# Side-chain choices for an antibody Fv against a Pcc1-like subunit

The target was the KEOPS complex Pcc1-like subunit from Haloarculaceae.

Target sequence: MSLQATPPTEVSADVSLRVPRGGSETLEAGVAGVLAAVDGVEDVAVDRVTSVRPTWTDIRVDADVSLTLRVDDERNTADGRTELLQAGFGVMAVNCVDVTGDA

Starting Fv, with heavy (HC) and light (LC) chains each numbered sequentially: VH: QVQLVQSGAEVKKPGASVKVSCKASGYTLTDYPMHWVRQAPGQGLEWMGRIDPENGKTKYAPRLQDRVTMTRDTSTSTVYMELSSLRSEDTAVYYCARLDDDEEKGKRPQDYWGQGTTVTVSS VL: DVVMTQSPLSLPVTLGQPASISCKSSQSLEGDYGTIMLNWFQQRPGQSPRRLIYKVSNRDSGVPDRFSGSGSGTDFTLKISRVEAEDVGVYYCMQNNQDPATFGQGTRLEIK

Predicted complex (target, then binder):
């Protein structure tokens, strides 16, 4: 079984997100929801919220997050991890994507 | 620089439809919602709705919801507003506007408006 | 819908003197995290509108510091500390705390 499984990669990242207004019980749940919608993203934890900026259409949030990525080996590079996260709906910026361990 | 350029004036009969375009330049269209605001002659401003060009999701003013459709074409950096079943009270100047109010990294926001499109509905 | 009511509707002002425009909402404007989404727009004759103030009291980029906004609850004010000739136009408040966004009926500022 383990030889066939794509191993998870634990990462930390600095993100800037557009979080829907009024859709979640907590802001952290909204942040986690935006990131969890990205294919291959699991176990999102919000380590710190660094900025909260309500706008007309959404809440702009800057946060430090920890999450688990399950992606194909050829995409599991520094650029590939950043591109994967950055392509998510509501993801405005992704910085400082650091591998922190195997999960 | 950021610029919003709208299509030209339209004269329509009651019951017809009008489609106004708004071409964005100087920024990435999908980064900001686009709003539509109209102003009848001698009257104030009325918000009609918005579109999020990233995903095409819209929100319309309830008074217009049955008759308004907003769309985008990201390849031409253009948003559209279509108003159907036109009535004389729809005679107005129609504006597209980028009205983002985010204070990103301490930078003050700035709004941008199209030049306006006059739509005249006359029998 | 939140109704926004401005007063006065016509405001003749002497050059160099202060001006004050009131805007009252039909219900308290309370947004996420205590943010009040109350805005002020200026429309000069023959031009598109321009936002002056967002979130009650913050000036947009390029807006002169003679413009200031204040208020809370249902009562909001735009002040111009010294009116200049270029300030002629119609001023609108607008709330976007809840959809639909709604404008006040406008205040025409004129130099007398």
């Amino acid at each position: 079984m383990s030889l066939q499984a794509t191993p998870p990669t634990e990462v930390s990242a600095d993100v800037s997100l557009r979080v829907p207004r009024g859709g979640s019980e907590t802001l952290e749940a909204g942040v986690a929801g935006v990131l969890a919608a990205v294919d291959g993203v699991e176990d999102v934890a919000v380590d710190r919220v660094t900025s909260v900026r309500p706008t007309w259409t959404d809440i702009r949030v800057d946060a430090d997050v920890s999450l688990t990525l399950r992606v194909d080996d050829e995409r599991n590079t520094a650029d590939g991890r950043t591109e994967l996260l950055q392509a998510g709906f509501g993801v405005m910026a992704v910085n400082c994507v650091d591998v922190t361990g195997d999960a | 620089q950021v610029q919003l350029v709208q299509s030209g004036a339209e004269v329509k009969k009651p019951g017809a439809s009008v489609k106004v375009s708004c071409k964005a330049s100087g920024y990435t269209l999908t980064d900001y919602p686009m709003h539509w605001v109209r102003q009848a002659p001698g009257q104030g401003l009325e918000w009609m709705g918005r579109i999020d060009p990233e995903n095409g999701k819209t929100k319309y003013a309830p008074r217009l919801q049955d008759r308004v459709t907003m769309t985008r074409d990201t390849s031409t950096s253009t948003v559209y507003m279509e108003l159907s079943s036109l009535r004389s009270e729809d005679t107005a100047v129609y504006y597209c506007a980028r009205l983002d109010d985010d204070e990103e990294k301490g930078k003050r926001p700035q709004d941008y408006w199209g030049q306006g499109t006059t739509v005249t509905v006359s029998s | 819908d939140v109704v926004m009511t401005q007063s006065p509707l016509s405001l003749p002002v002497t050059l160099g003197q202060p001006a004050s425009i009131s805007c009252k909402s039909s219900q308290s404007l309370e947004g996420d995290y205590g943010t009040i989404m109350l805005n002020w727009f200026q429309q000069r004759p023959g031009q598109s509108p321009r936002r002056l103030i967002y979130k009650v009291s913050n000036r947009d980029s390029g807006v002169p510091d003679r413009f200031s906004g204040s208020g809370s609850g249902t009562d909001f004010t735009l002040k111009i500390s010294r009116v200049e000739a270029e300030d002629v136009g119609v001023y609108y408040c607008m709330q976007n705390n809840q959809d639909p966004a709604t404008f006040g009926q406008g205040t025409r500022l004129e130099i007398k």

All structures and binding effects described here were predicted by computation, not measured.

## CDR-L3, CDR-H3 and CDR-L1 around target Trp56

The first variant carried LC Asn96Thr, at a residue resting against target Trp56. It ranked better than the starting design and became the reference, the design on which further variants were built and judged. Threonine kept the same contact, so the contacts left the gain unexplained.

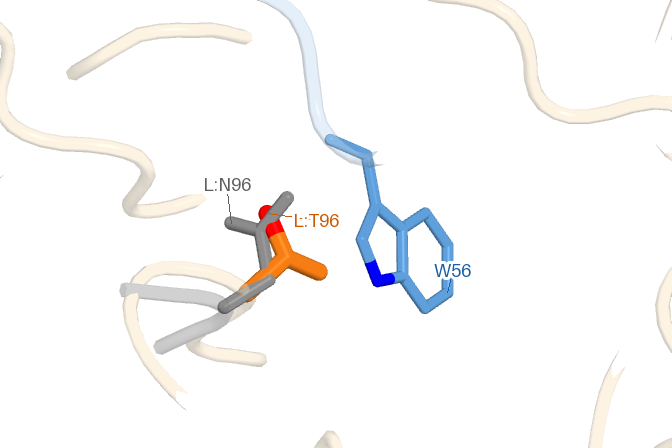
LC Asn96Thr beside target Trp56, with the old side chain gray, the new one orange and the target blue. The close-ups each come from a single predicted structure, whose polar contacts are dashed; some don't hold up in repeat predictions, and the text doesn't count them.

HC Asp102Ala was paired with LC Asp32Asn. The HC aspartate had salt-bridged target Arg53 and Arg60 and touched Thr55; the LC aspartate had bridged target Arg21 and touched Pro54. Predicted affinity fell. Those bridges vanished, and new links from HC Glu103 and Glu104 to target Arg53 and Arg60 apparently could not compensate.

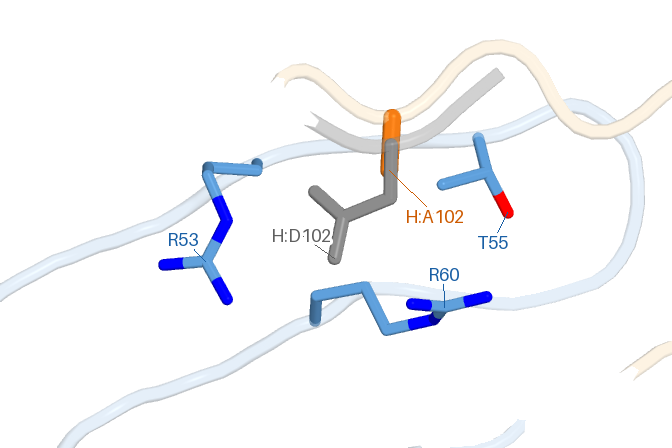
HC Asp102Ala with target Arg53, Thr55 and Arg60.

Next came HC Asp101Leu with LC Thr96Val. The aspartate had touched target Thr55 and hydrogen-bonded to the backbone of Trp56, which the threonine also contacted. The variant ranked far worse. No reliable binding mode emerged, perhaps because a leucine side chain cannot make that hydrogen bond.

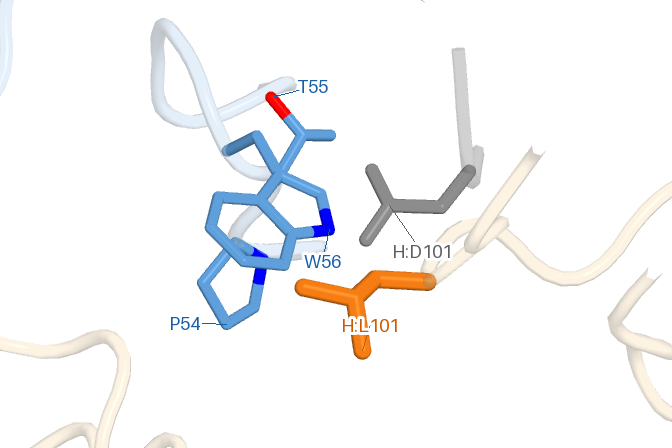
HC Asp101Leu with target Pro54, Thr55 and Trp56.

HC Asp102Trp and LC Thr35Trp replaced the partner of target Arg53 and Arg60 and a threonine lying against target Pro54. The pair underperformed badly in silico. The complex could not be modelled with confidence; lost charge and added bulk were both plausible causes.

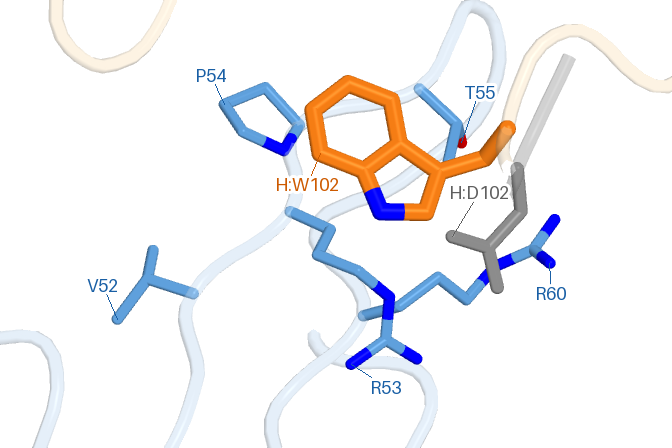
HC Asp102Trp overlaid on the reference pose, with target Arg53, Pro54, Thr55 and Arg60.

The same positions, facing the same arginines and proline, then received HC Asp102Ser and LC Thr35Pro. Predicted affinity dropped steeply. Placement was again uncertain despite the small side chains, suggesting that bulk was not the whole problem, although proline might also have distorted its loop.

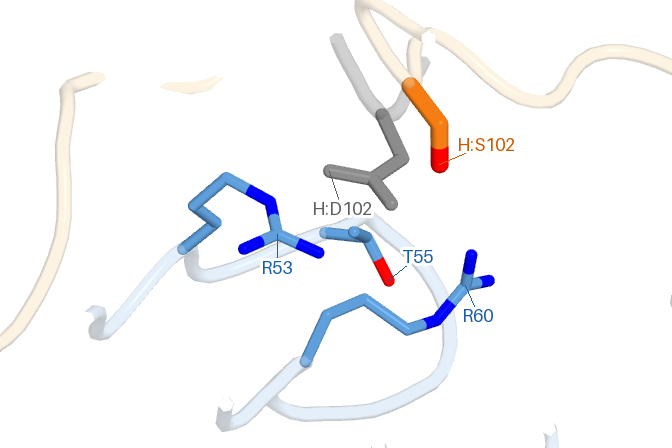
HC Asp102Ser overlaid on the reference pose, with target Arg53, Thr55 and Arg60.

HC Asp100Leu changed another salt-bridge partner of target Arg60, while LC Thr96Phe enlarged a neighbour of target Trp56. This combination ranked far below the reference. Without a dependable structure, the missing charge and crowding near the tryptophan were only suspects.

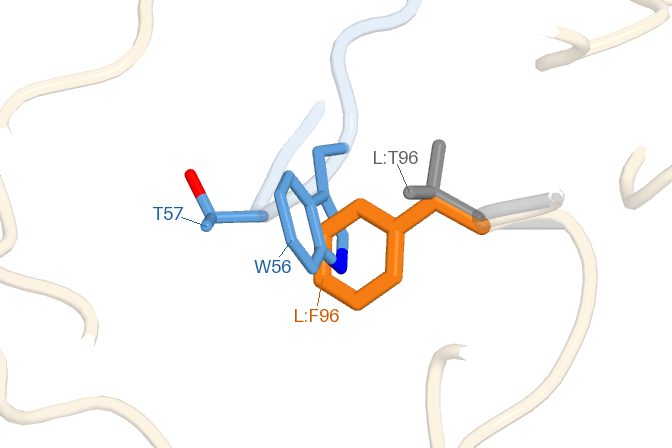
LC Thr96Phe overlaid on the reference pose, with target Trp56 and Thr57.

## CDR-H2, target Arg18 and the neighbouring loops

HC Glu54Met came with HC Asp101Thr. The glutamate had bridged target Arg18, touched Phe89 and bonded to the Gly90 backbone; the aspartate had held the target Trp56 backbone. The variant underperformed in silico. Methionine kept only the Phe89 contact, and threonine merely grazed target Pro54 through Trp56, so lost polar bonds at either site probably mattered.

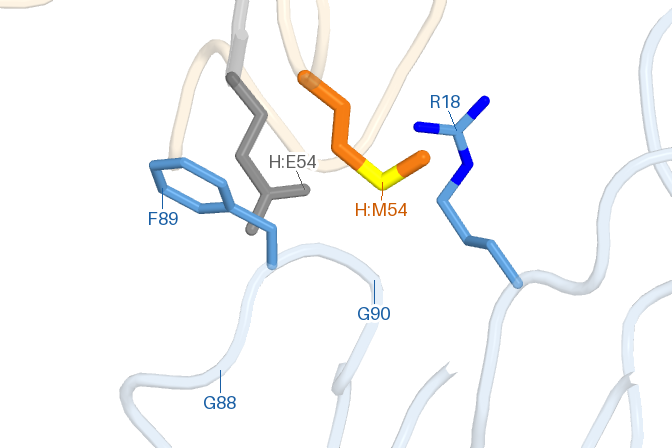
HC Glu54Met with target Arg18, Phe89 and Gly90.

HC Asp52Glu and HC Glu54Tyr altered both acids paired with target Arg18. Predicted affinity rose, and both substitutions joined the reference. Tyrosine lay against target Phe89, HC Glu52 had no stable partner, and HC Asp31 gained a backbone hydrogen bond to Arg18. Aromatic packing may have offset the lost salt bridges, though neither substitution was tested alone.

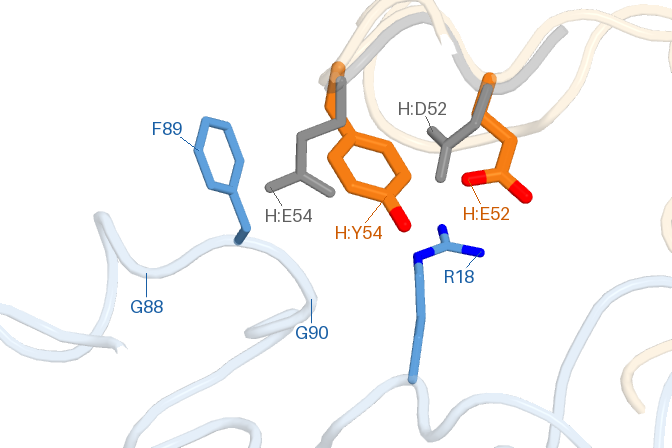
HC Asp52Glu and Glu54Tyr with target Arg18, Phe89 and Gly90.

LC Met37Thr and LC Thr96Ile changed a methionine covering target Pro54 and Thr55 and the threonine beside target Trp56. A large fall in predicted affinity followed. No trustworthy pose was found; possibly the shorter residue left a gap, or isoleucine fitted poorly.

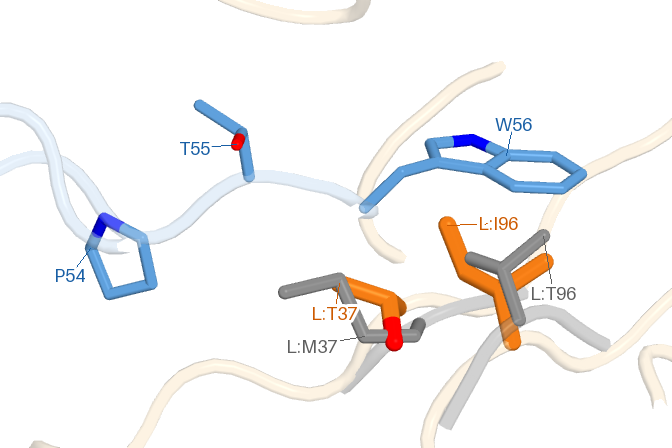
LC Met37Thr and Thr96Ile with target Pro54, Thr55 and Trp56.

HC Tyr54Asp and HC Asp102Tyr exchanged the ring on target Phe89 and the acid between target Arg53 and Arg60. The result ranked far worse. HC Asp54 bridged target Arg18, but HC Tyr102 offered packing without charge, and HC Asp100 lost its Arg60 bridge too. Charge pairing seemed more valuable in CDR-H3 than at HC position 54.

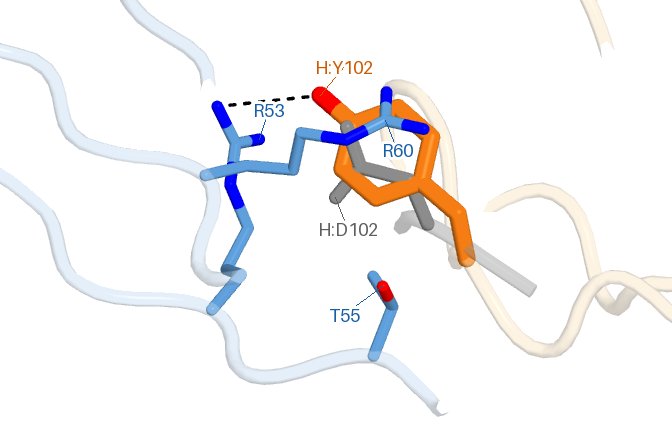
HC Asp102Tyr with target Arg53, Thr55 and Arg60.

HC Pro33Asp and HC Tyr54Asn replaced residues touching target Thr57 and Phe89, respectively. Predicted affinity was essentially unchanged, and neither was kept. The new aspartate bridged target Arg18 while asparagine only brushed Phe89 and Gly90, so a gain and a loss may have cancelled.

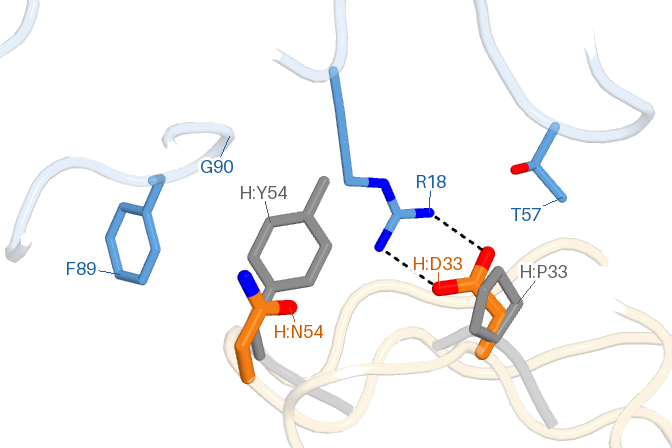
HC Pro33Asp and Tyr54Asn with target Arg18, Thr57 and Phe89.

## The walls around target Trp56 and Thr57

HC Glu103Asp shortened a residue that scarcely reached target Arg53, and LC Ala101Asp put a charge where alanine had met target Trp56. Together they ranked worse. LC Asp101 hydrogen-bonded to Trp56, but HC Trp47 lost contact with it, as did LC Met37 with target Pro54. A carboxylate in this largely nonpolar pocket may have cost more than its bond returned.

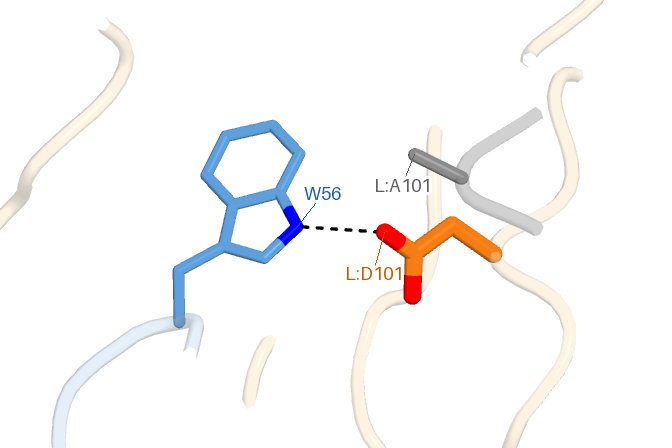
LC Ala101Asp with target Trp56.

HC Tyr32Ala and HC Arg50Gly trimmed a tyrosine skimming target Arg18 and an arginine lying on target Thr57. In silico, the variant underperformed by a wide margin. Glycine hardly reached target Trp56, and despite new contacts elsewhere, HC Leu99 and Asp101 lost their hold on that tryptophan. The larger side chains had perhaps kept the target seated.

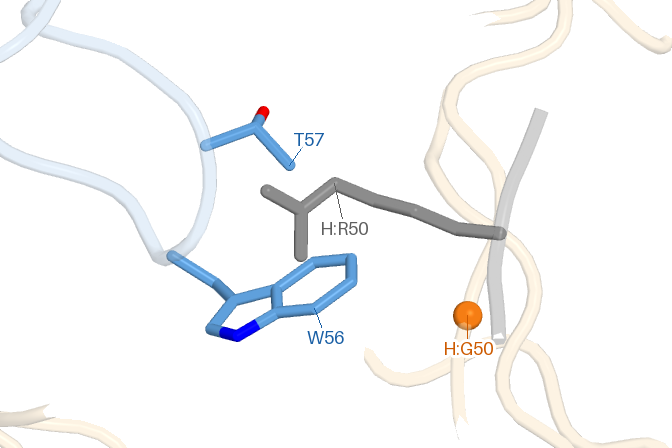
HC Arg50Gly with target Trp56 and Thr57.

## The rim and CDR-L1

HC Lys57Glu and LC Val56Ala changed residues with no persistent target contact. The variant outperformed the reference in silico and replaced it. Neither new residue engaged the target, but HC Glu52 now bridged target Arg18, HC Pro33 touched that arginine, and HC Tyr32 reached target Met92. The effect was presumably indirect, through local charge or loop position.

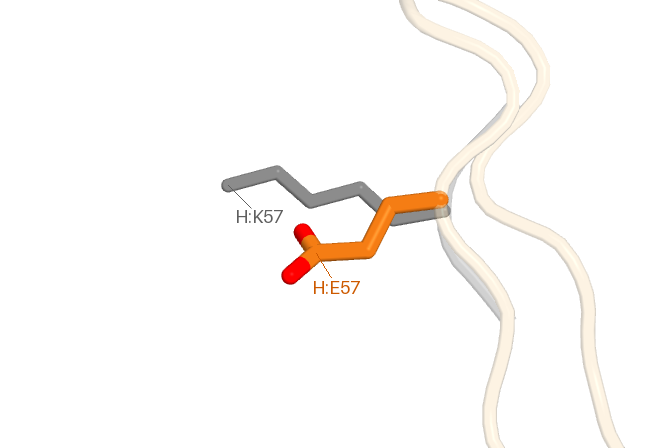
HC Lys57Glu, with no target residue near enough to draw.

LC Tyr33Trp and LC Met94Leu followed; the tyrosine had contacted target Val52 and Pro54, the methionine target Trp56. The pair ranked about level with the reference and was not retained. Tryptophan also reached target Leu27 and Ile59, and leucine stayed on Trp56. The contacts did not explain why wider coverage brought no gain.

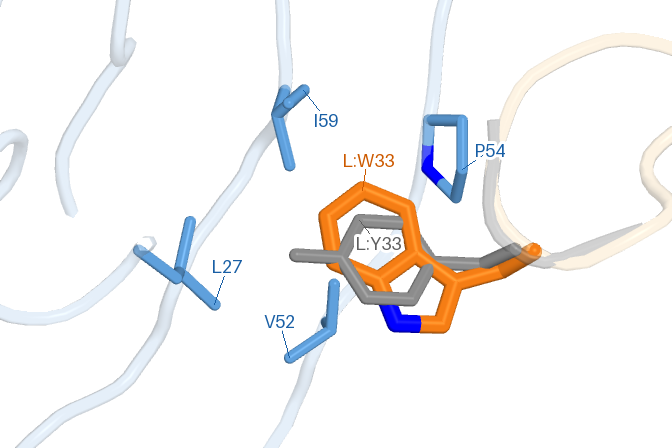
LC Tyr33Trp with target Leu27, Val52, Pro54 and Ile59.

HC Tyr32Met was combined with LC Asp32Phe. The tyrosine had touched target Met92, while the aspartate had bridged target Arg21 and touched Pro54. A rise in predicted affinity made this the new reference. Methionine settled against target Arg60 and phenylalanine against Arg21, suggesting that these arginines offered useful packing surface as well as charge, though the two contributions were not separated.

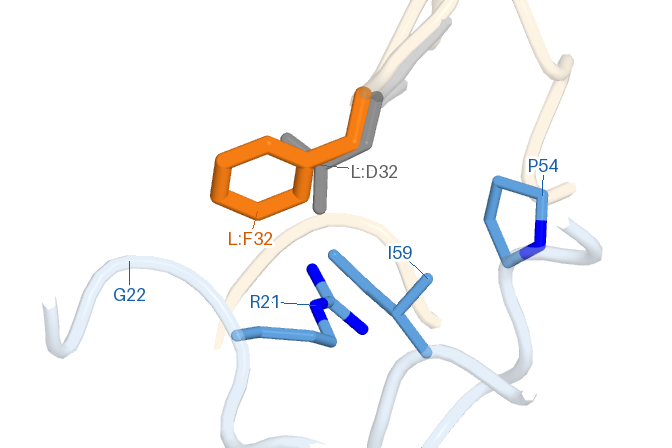
LC Asp32Phe with target Arg21, Gly22, Pro54 and Ile59.

## The whole interface

That variant was the best overall, ranking far better than the start with a confidently modelled interface. It carried HC Tyr32Met, Asp52Glu, Glu54Tyr and Lys57Glu, plus LC Asp32Phe, Val56Ala and Asn96Thr.

Final sequences: VH: QVQLVQSGAEVKKPGASVKVSCKASGYTLTDMPMHWVRQAPGQGLEWMGRIEPYNGETKYAPRLQDRVTMTRDTSTSTVYMELSSLRSEDTAVYYCARLDDDEEKGKRPQDYWGQGTTVTVSS VL: DVVMTQSPLSLPVTLGQPASISCKSSQSLEGFYGTIMLNWFQQRPGQSPRRLIYKASNRDSGVPDRFSGSGSGTDFTLKISRVEAEDVGVYYCMQTNQDPATFGQGTRLEIK

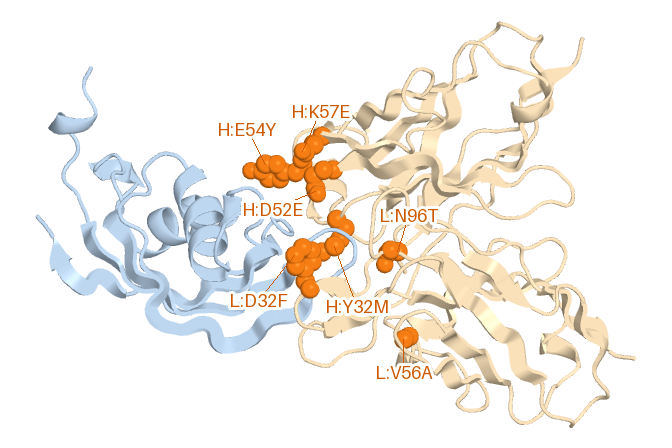
The final complex, with the target pale blue, the binder pale orange and the substituted side chains as orange spheres.

The predictions favored a snug, largely nonpolar enclosure for target Trp56, formed by HC His35, Trp47 and Leu99 and LC Met94, Thr96 and Ala101. They also favored an acidic CDR-H3, with HC Asp100 and Asp102 serving the target's Arg53/Arg60 patch and HC Asp101 bonding to the Trp56 backbone. HC Arg50 supported target Thr57, while LC Tyr33, Thr35 and Met37 covered target Pro54.

Around that core, the preferred combination placed aromatics at HC 54 and LC 32 against target Phe89 and Arg21, methionine at HC 32 against target Arg60, and an acid near target Arg18.

The changes to avoid, all inferred from paired substitutions, were replacing the CDR-H3 aspartates, stripping HC Arg50, altering LC Thr35 or Met37, swapping LC Thr96 for a hydrophobic residue, and putting an acid into the pocket for target Trp56.